The starting design was a 66-residue helical minibinder that lay against its target, a DUF4240 domain-containing protein from Flavobacteriaceae, mainly through its first helix. All structures and changes in binding described here came from computation, not experiment.

Target sequence: MNWTEYREQLTKNLDGLSSERKLDFAIEICEKLLPDYKAFYNEYKWGDLDSLADGLVLCKQNANGLDTDVKSIEKLISGIEKNTPDTADFGQVSGSLALNSAAVISETLNFILDNKNERILDIGCFSYDTVYFKIGESNPNLSDDEIEKESELESEINWQLEKTKYVA

Starting binder sequence: MKIRPAQAKFKLKKIAKKKEDLDEVIDELVSLYDEIYEANKGSDLLSVFFGFFEDAKEAALERRRQ

This is the structural model for those sequences.
Amino acid sequence: MNWTEYREQLTKNLDGLSSERKLDFAIEICEKLLPDYKAFYNEYKWGDLDSLADGLVLCKQNANGLDTDVKSIEKLISGIEKNTPDTADFGQVSGSLALNSAAVISETLNFILDNKNERILDIGCFSYDTVYFKIGESNPNLSDDEIEKESELESEINWQLEKTKYVA
Amino acid sequence: MKIRPAQAKFKLKKIAKKKEDLDEVIDELVSLYDEIYEANKGSDLLSVFFGFFEDAKEAALERRRQ
Repeated sequence: MNWTEYREQLTKNLDGLSSERKLDFAIEICEKLLPDYKAFYNEYKWGDLDSLADGLVLCKQNANGLDTDVKSIEKLISGIEKNTPDTADFGQVSGSLALNSAAVISETLNFILDNKNERILDIGCFSYDTVYFKIGESNPNLSDDEIEKESELESEINWQLEKTKYVA
Repeated sequence: MKIRPAQAKFKLKKIAKKKEDLDEVIDELVSLYDEIYEANKGSDLLSVFFGFFEDAKEAALERRRQ
């Protein structure tokens, strides 16, 4: 399944999914990617781990049914965006992985505010891209088409589609 | 290092939200455009990236009207 086909299928799955399940899916991705930001932070001494951790705590509180203040969410989004590495400044793979880690937390907070499926779709795509970058780093001679056929990327796609599959 | 669609979209949205000097915003957009083009020239994904630029433009115009 190529990127376009994956994105189309995930879009369809999200149309039938409850907001609670969308948020749980997003939080699982946030947790899976967080170590990549931690590794970047420790390597380059740039950014702020607490900004991401605080954002994730608020996401989990919301998922548990606690009311979350809009101004608090907006402040966390702003803080995370300021601490998201720019690929122009950090062009190495670890910078892209750290960007993905920060971005998924920021987009999960935005989903809490607006409930838009596009947020969850982008979060899924960040997780896909993380696996894509890791394959490319471990296999520098693979073309883009070859990376898309790797078993680790197929496993990521299958995990996302199973997690977002409608259950009556 | 190849920039992927979700990263490009996120960066464009961040740029579109800035309330800073217009010249700085334009410089950042030009830099991002060049990064996307160099990383993806000859790819079928270029049209997807340019769709994200249109979305960012509409978001910025909507913010100016407010």

Binder residues Ala6, Gln7 and Phe10 gathered around target Phe126, while binder Pro5, Leu45 and Val48 touched target Trp3. Basic side chains of the binder, including Arg4, Lys9, Lys11 and Lys17, formed salt bridges with the target's carboxylates. Each design was compared with the parent sequence, meaning the best one found up to that point.

The first design combined K11P with L45A, and predicted affinity decreased sharply. Binder Lys11 had paired with target Asp86, hydrogen-bonded to Thr87 and touched Leu99, while loop residue Leu45 had rested on target Trp3. No reliable pose emerged. Proline removes the charge and may have disrupted the first helix, but its effect could not be separated from that of shortening Leu45.

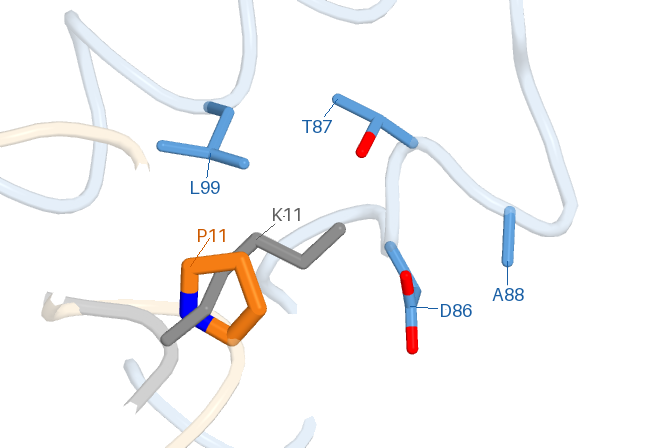
K11P near target Asp86, Thr87 and Leu99, with the old side chain gray, the new one orange and target residues blue. Throughout, dashed lines are the polar contacts of just the one model drawn; the text follows the consensus of the predictions, so the two can differ.

P5E, in the first helix, ranked lower than the parent sequence. The proline had lain against target Trp3, and the variant could not be placed with confidence. A carboxylate was probably a poorer partner for the indole than the nonpolar proline ring.

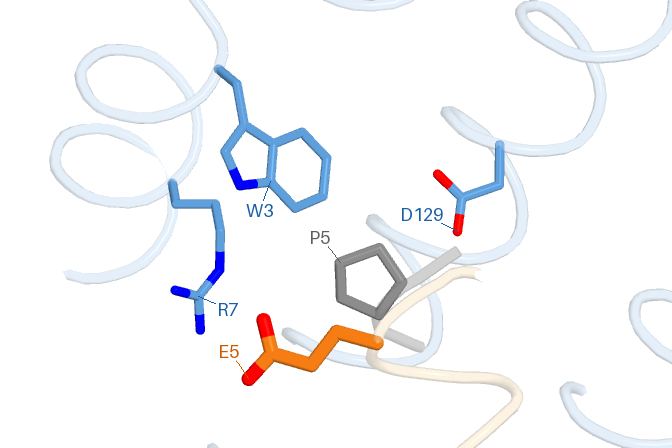
P5E with target Trp3, Arg7 and Asp129.

The loop substitution L45V was predicted to be harmful. Its binding geometry was uncertain, but valine, though still hydrophobic, is a carbon shorter than leucine and may have reached target Trp3 less well.

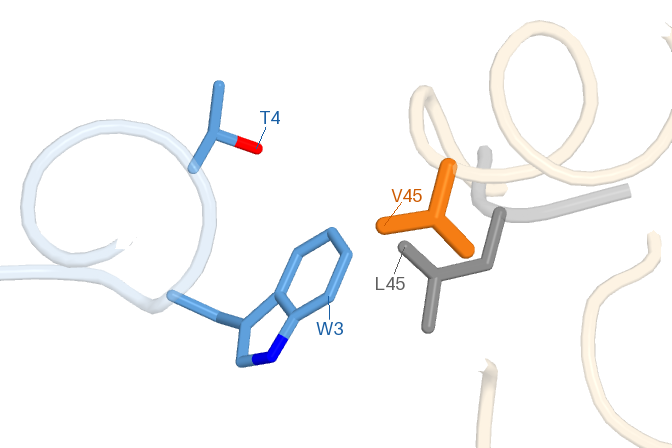
L45V beside target Trp3 and Thr4.

K17Q, further along the first helix, was expected to reduce affinity. The lysine had formed a salt bridge with target Glu81, which a neutral amide cannot reproduce. That loss was a plausible cause, although there was no dependable structure to confirm it.

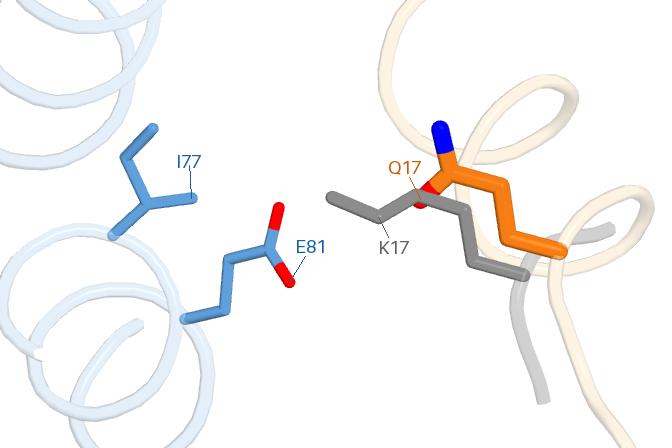
K17Q with target Ile77 and Glu81.

A design carrying A6K and F10I ranked far lower. Binder Ala6 had fitted against target Cys125 and Phe126, and binder Phe10 against target Thr84, Ala103, Ser106 and Phe126. The new complex was not confidently modelled. Crowding by the long lysine, loss of the aromatic ring, or both could have been responsible.

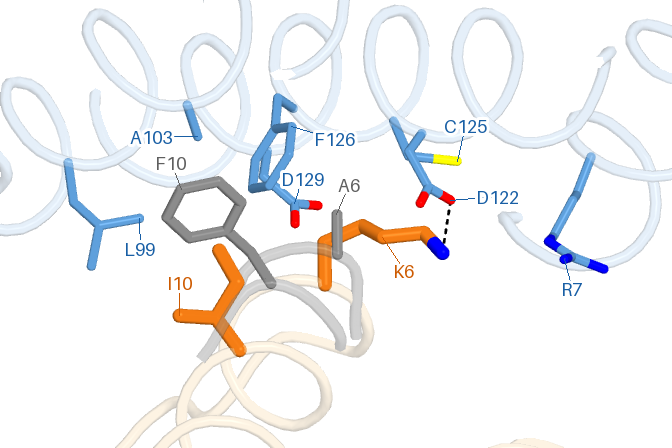
A6K and F10I among target Ala103, Asp122, Cys125 and Phe126.

With L12M, predicted affinity increased greatly, and this design became the parent sequence. Neither leucine nor methionine at this first-helix position touched the target consistently. Elsewhere, binder Met1, Lys2 and Phe10 lost packing against target Val93, Asp144 and Ser106, respectively. The contacts did not explain the gain; a change in the binder's internal packing was one possibility.

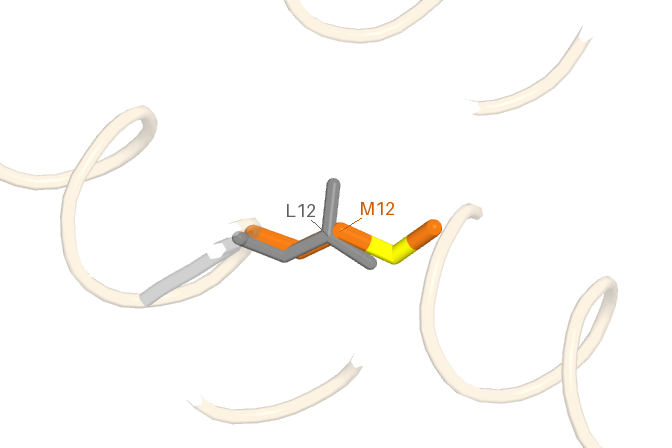
L12M, with no target residue near enough to be drawn.

Q7E was predicted to be helpful and was carried forward alongside Met12. In the first helix, the glutamine had hydrogen-bonded to target Asn100 and the Ser96 backbone while touching Leu99, Phe126 and Phe133. Glutamate kept the Leu99 contact but turned to target Thr87, packing against it and forming a hydrogen bond. The threonine hydroxyl may have offered a good local partner for a carboxylate, even on this acidic surface.

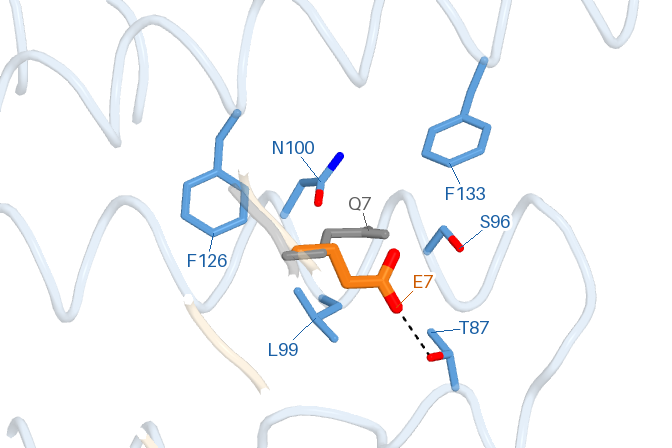
Q7E among target Thr87, Ser96, Leu99 and Asn100.

Together, R4S and K9R were expected to reduce affinity substantially. Binder Arg4, just before the first helix, had paired with target Asp129 and lain along Tyr132 and Phe133. Binder Lys9 had bridged target Glu118 and Asp122, close to the like charge of target Arg7. No trustworthy pose was obtained. Serine may have been too short to pack, or the bulkier guanidinium at position 9 poorly accommodated.

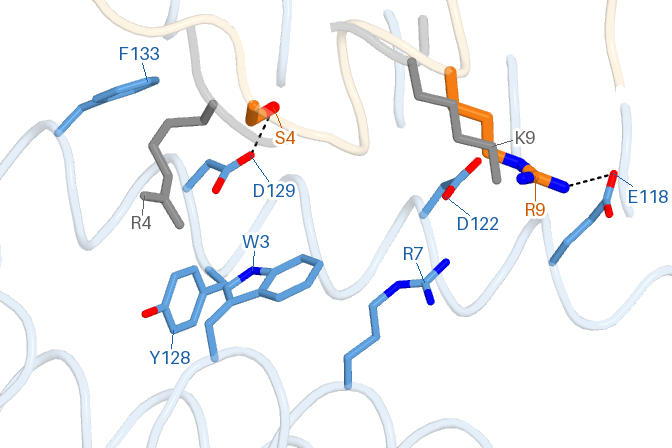
R4S and K9R with target Arg7, Glu118, Asp122, Asp129 and Phe133.

P5Q was far inferior by the score, and the binder's placement became uncertain. Since a neutral replacement had now fared poorly as well as an acidic one, charge alone was an unlikely explanation. Proline's fit against target Trp3, or its restraint of the backbone at the start of the helix, probably mattered.

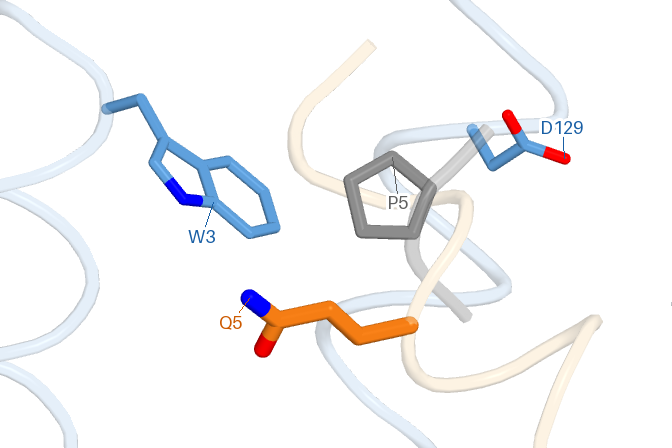
P5Q near target Trp3 and Asp129.

After K11Q, predicted affinity decreased markedly. Glutamine retained the hydrogen bond to target Thr87 and touched Leu99, but gave up the salt bridge to Asp86. Binder Glu7 also lost its hold on Thr87, and binder Lys13 its pairing with target Glu107. New contacts, including a bridge from binder Lys14 to Asp86, apparently did not compensate, suggesting that Lys11 helped organize the surrounding polar network.

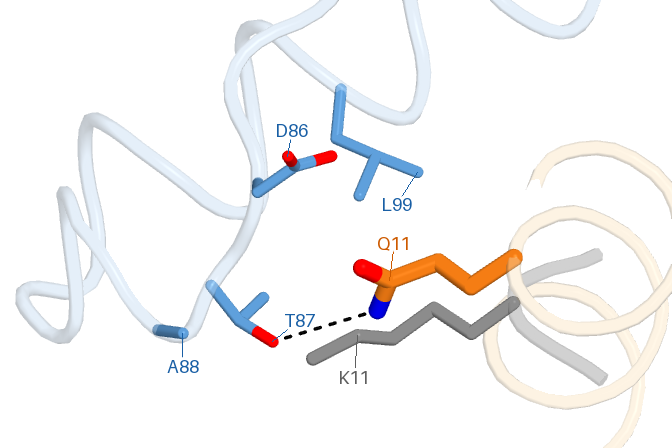
K11Q with target Asp86, Thr87 and Leu99.

The pair E7D and V48A ranked far below the parent sequence. Aspartate preserved the contacts of glutamate with target Thr87 and Leu99. In the third helix, however, alanine only grazed target Trp3 and Arg7, where valine had packed against the tryptophan. Binder Lys9 also lost its bridge to target Glu118. Poorer coverage of Trp3 was a reasonable explanation, though neither substitution was tested alone.

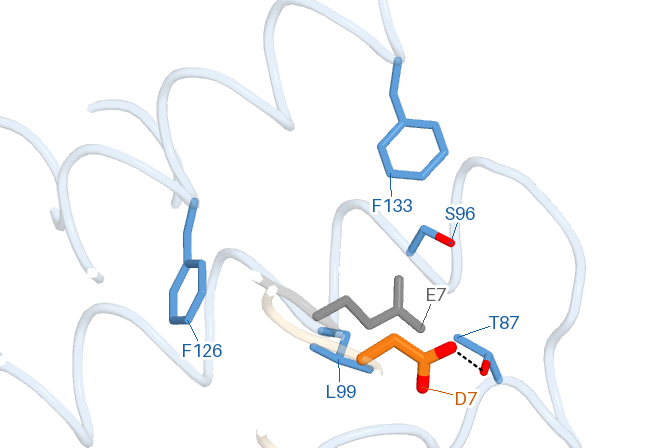
E7D near target Thr87, Ser96 and Leu99.

A6V left predicted affinity essentially unchanged and was not retained. Valine still met target Cys125 and Phe126 and also reached Asp122, but the backbone hydrogen bond to target Asp129 disappeared, as did packing between binder Glu7 and target Thr87. The site seemed to have room for a small branched residue, with gains and losses roughly balanced.

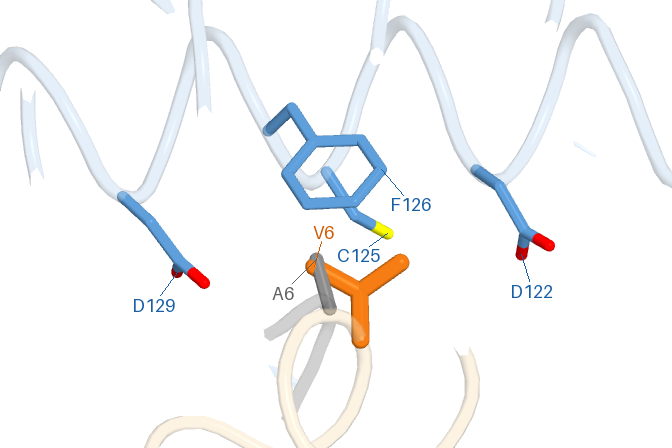
A6V with target Asp122, Cys125, Phe126 and Asp129.

R4M was predicted to be harmless but offered no advantage, so arginine stayed. Methionine lay against target Asp129, Tyr132 and Phe133 without the salt bridge, and binder Phe10 lost contact with target Thr84. This tolerance suggested that packing by a long side chain counted for more than charge at position 4.

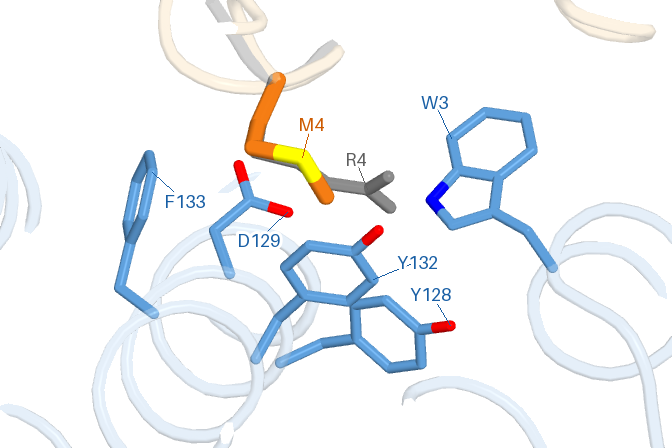
R4M beside target Asp129, Tyr132 and Phe133.

The E7R design was inferior by the score. Arginine left target Thr87 and Leu99, hydrogen-bonding instead to Ser96 and Asn100 and touching Phe126, Asp129 and Phe133. Meanwhile, binder Arg4 exchanged target Tyr132 and Phe133 for Trp3 and Glu148. Both arginine and the original glutamine had thus faced Ser96 and Asn100 and ranked below glutamate, consistent with a preference for the Thr87 arrangement.

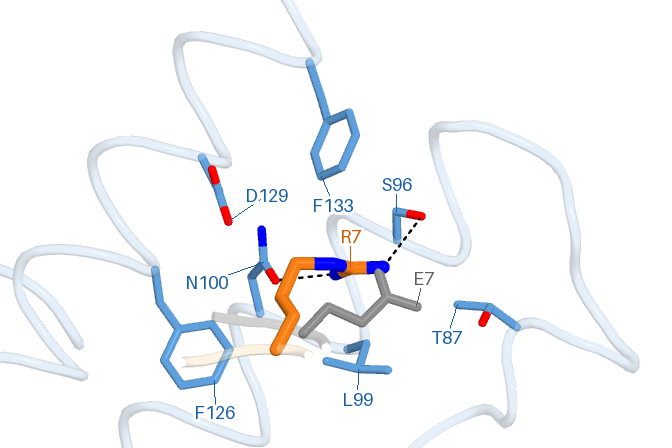
E7R among target Thr87, Ser96, Asn100, Phe126 and Asp129.

The combination of A6T and A39R was expected to enhance affinity, and both entered the parent sequence. Threonine touched target Asp122, Cys125 and Phe126 as valine had, likewise without alanine's backbone hydrogen bond to Asp129. Position 39, in the binder's second helix, made no persistent target contact before or after. The contacts did not account for the improvement, and neither substitution could be credited individually.

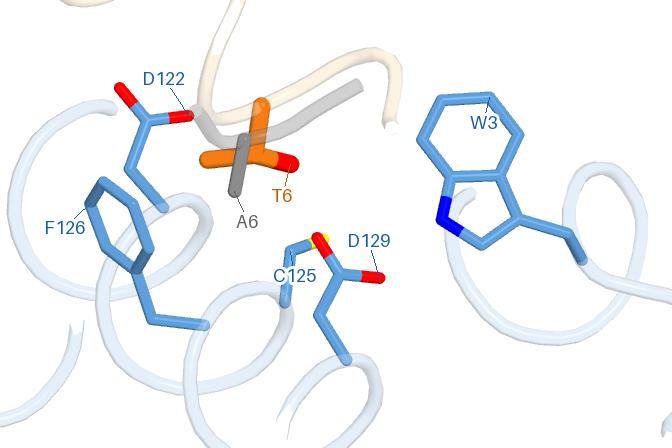
A6T near target Asp122, Cys125, Phe126 and Asp129.

E24V ranked about level with the parent sequence and was not adopted. Neither side chain at this second-helix position engaged the target steadily, which fitted the lack of effect.

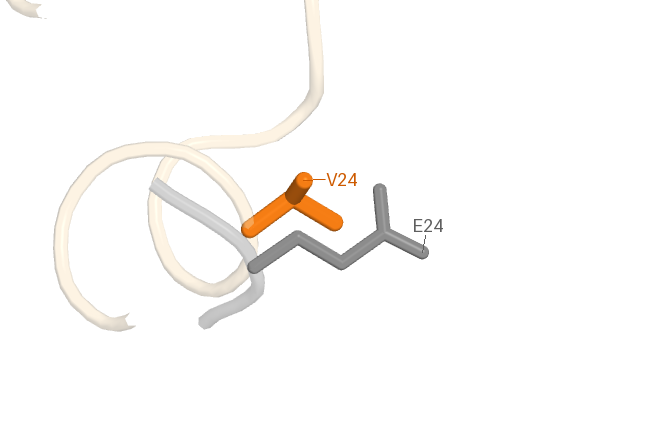
E24V, with no target residue within drawing distance.

F10Y with L61I made little difference to predicted affinity, and the parent sequence stood. Tyrosine maintained the ring's contacts with target Ala103 and Phe126 and added Thr84, while third-helix position 61 had no lasting target contact in either form. A second aromatic residue therefore appeared acceptable at position 10, at least in this pairing.

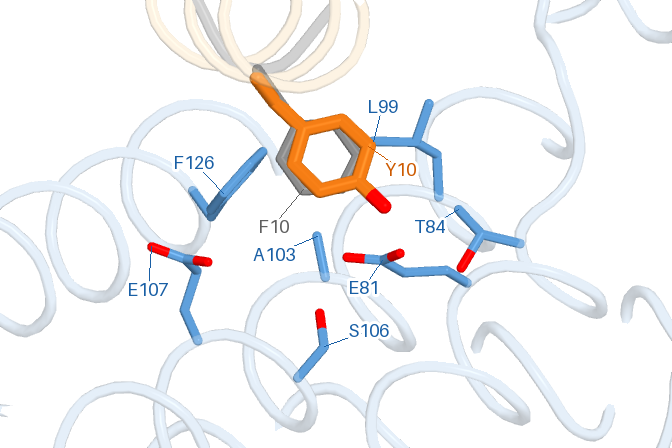
F10Y with target Thr84, Ala103 and Phe126.

The best design overall carried A6T, Q7E, L12M and A39R. It ranked far higher than the starting design, and its interface was modelled with confidence.

Final binder sequence: MKIRPTEAKFKMKKIAKKKEDLDEVIDELVSLYDEIYERNKGSDLLSVFFGFFEDAKEAALERRRQ

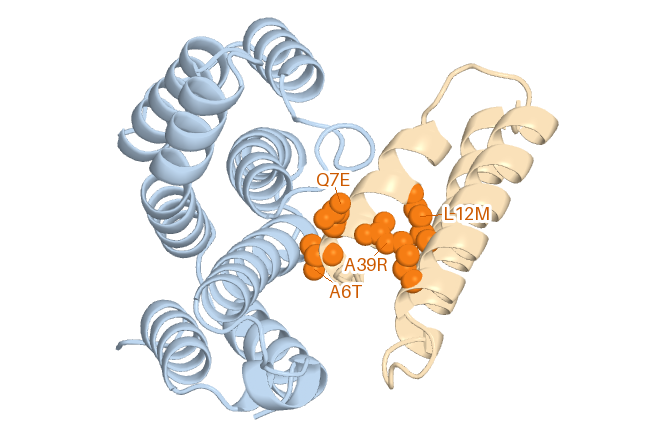
The whole final complex, with the target pale blue, the binder pale orange and side chains that differ from the start as orange spheres.

For this target, the predictions favored a binder that packed around two aromatic residues and met the nearby acids with lysines. Target Trp3 was best served by binder Pro5, Leu45 and Val48. Around target Phe126, the preference was for a small or modestly branched residue at binder position 6 and an aromatic ring at position 10, while a long side chain at position 4, charged or not, covered target Tyr132 and Phe133.

The favored polar contacts joined binder Glu7 and Lys11 to target Thr87, binder Lys9 to target Glu118 and Asp122, and binder Lys17 to target Glu81. Lysine was preferred at position 11, although its bridge to target Asp86 was absent from the final model. Methionine at position 12 was strongly favored without steady target contact, and Arg39 was supported only in company with Thr6. The changes to avoid, by these predictions, were polar replacements for Pro5, shorter side chains around Trp3, neutral residues in place of Lys11 or Lys17, arginine at position 7, and the pairings of A6K with F10I and R4S with K9R.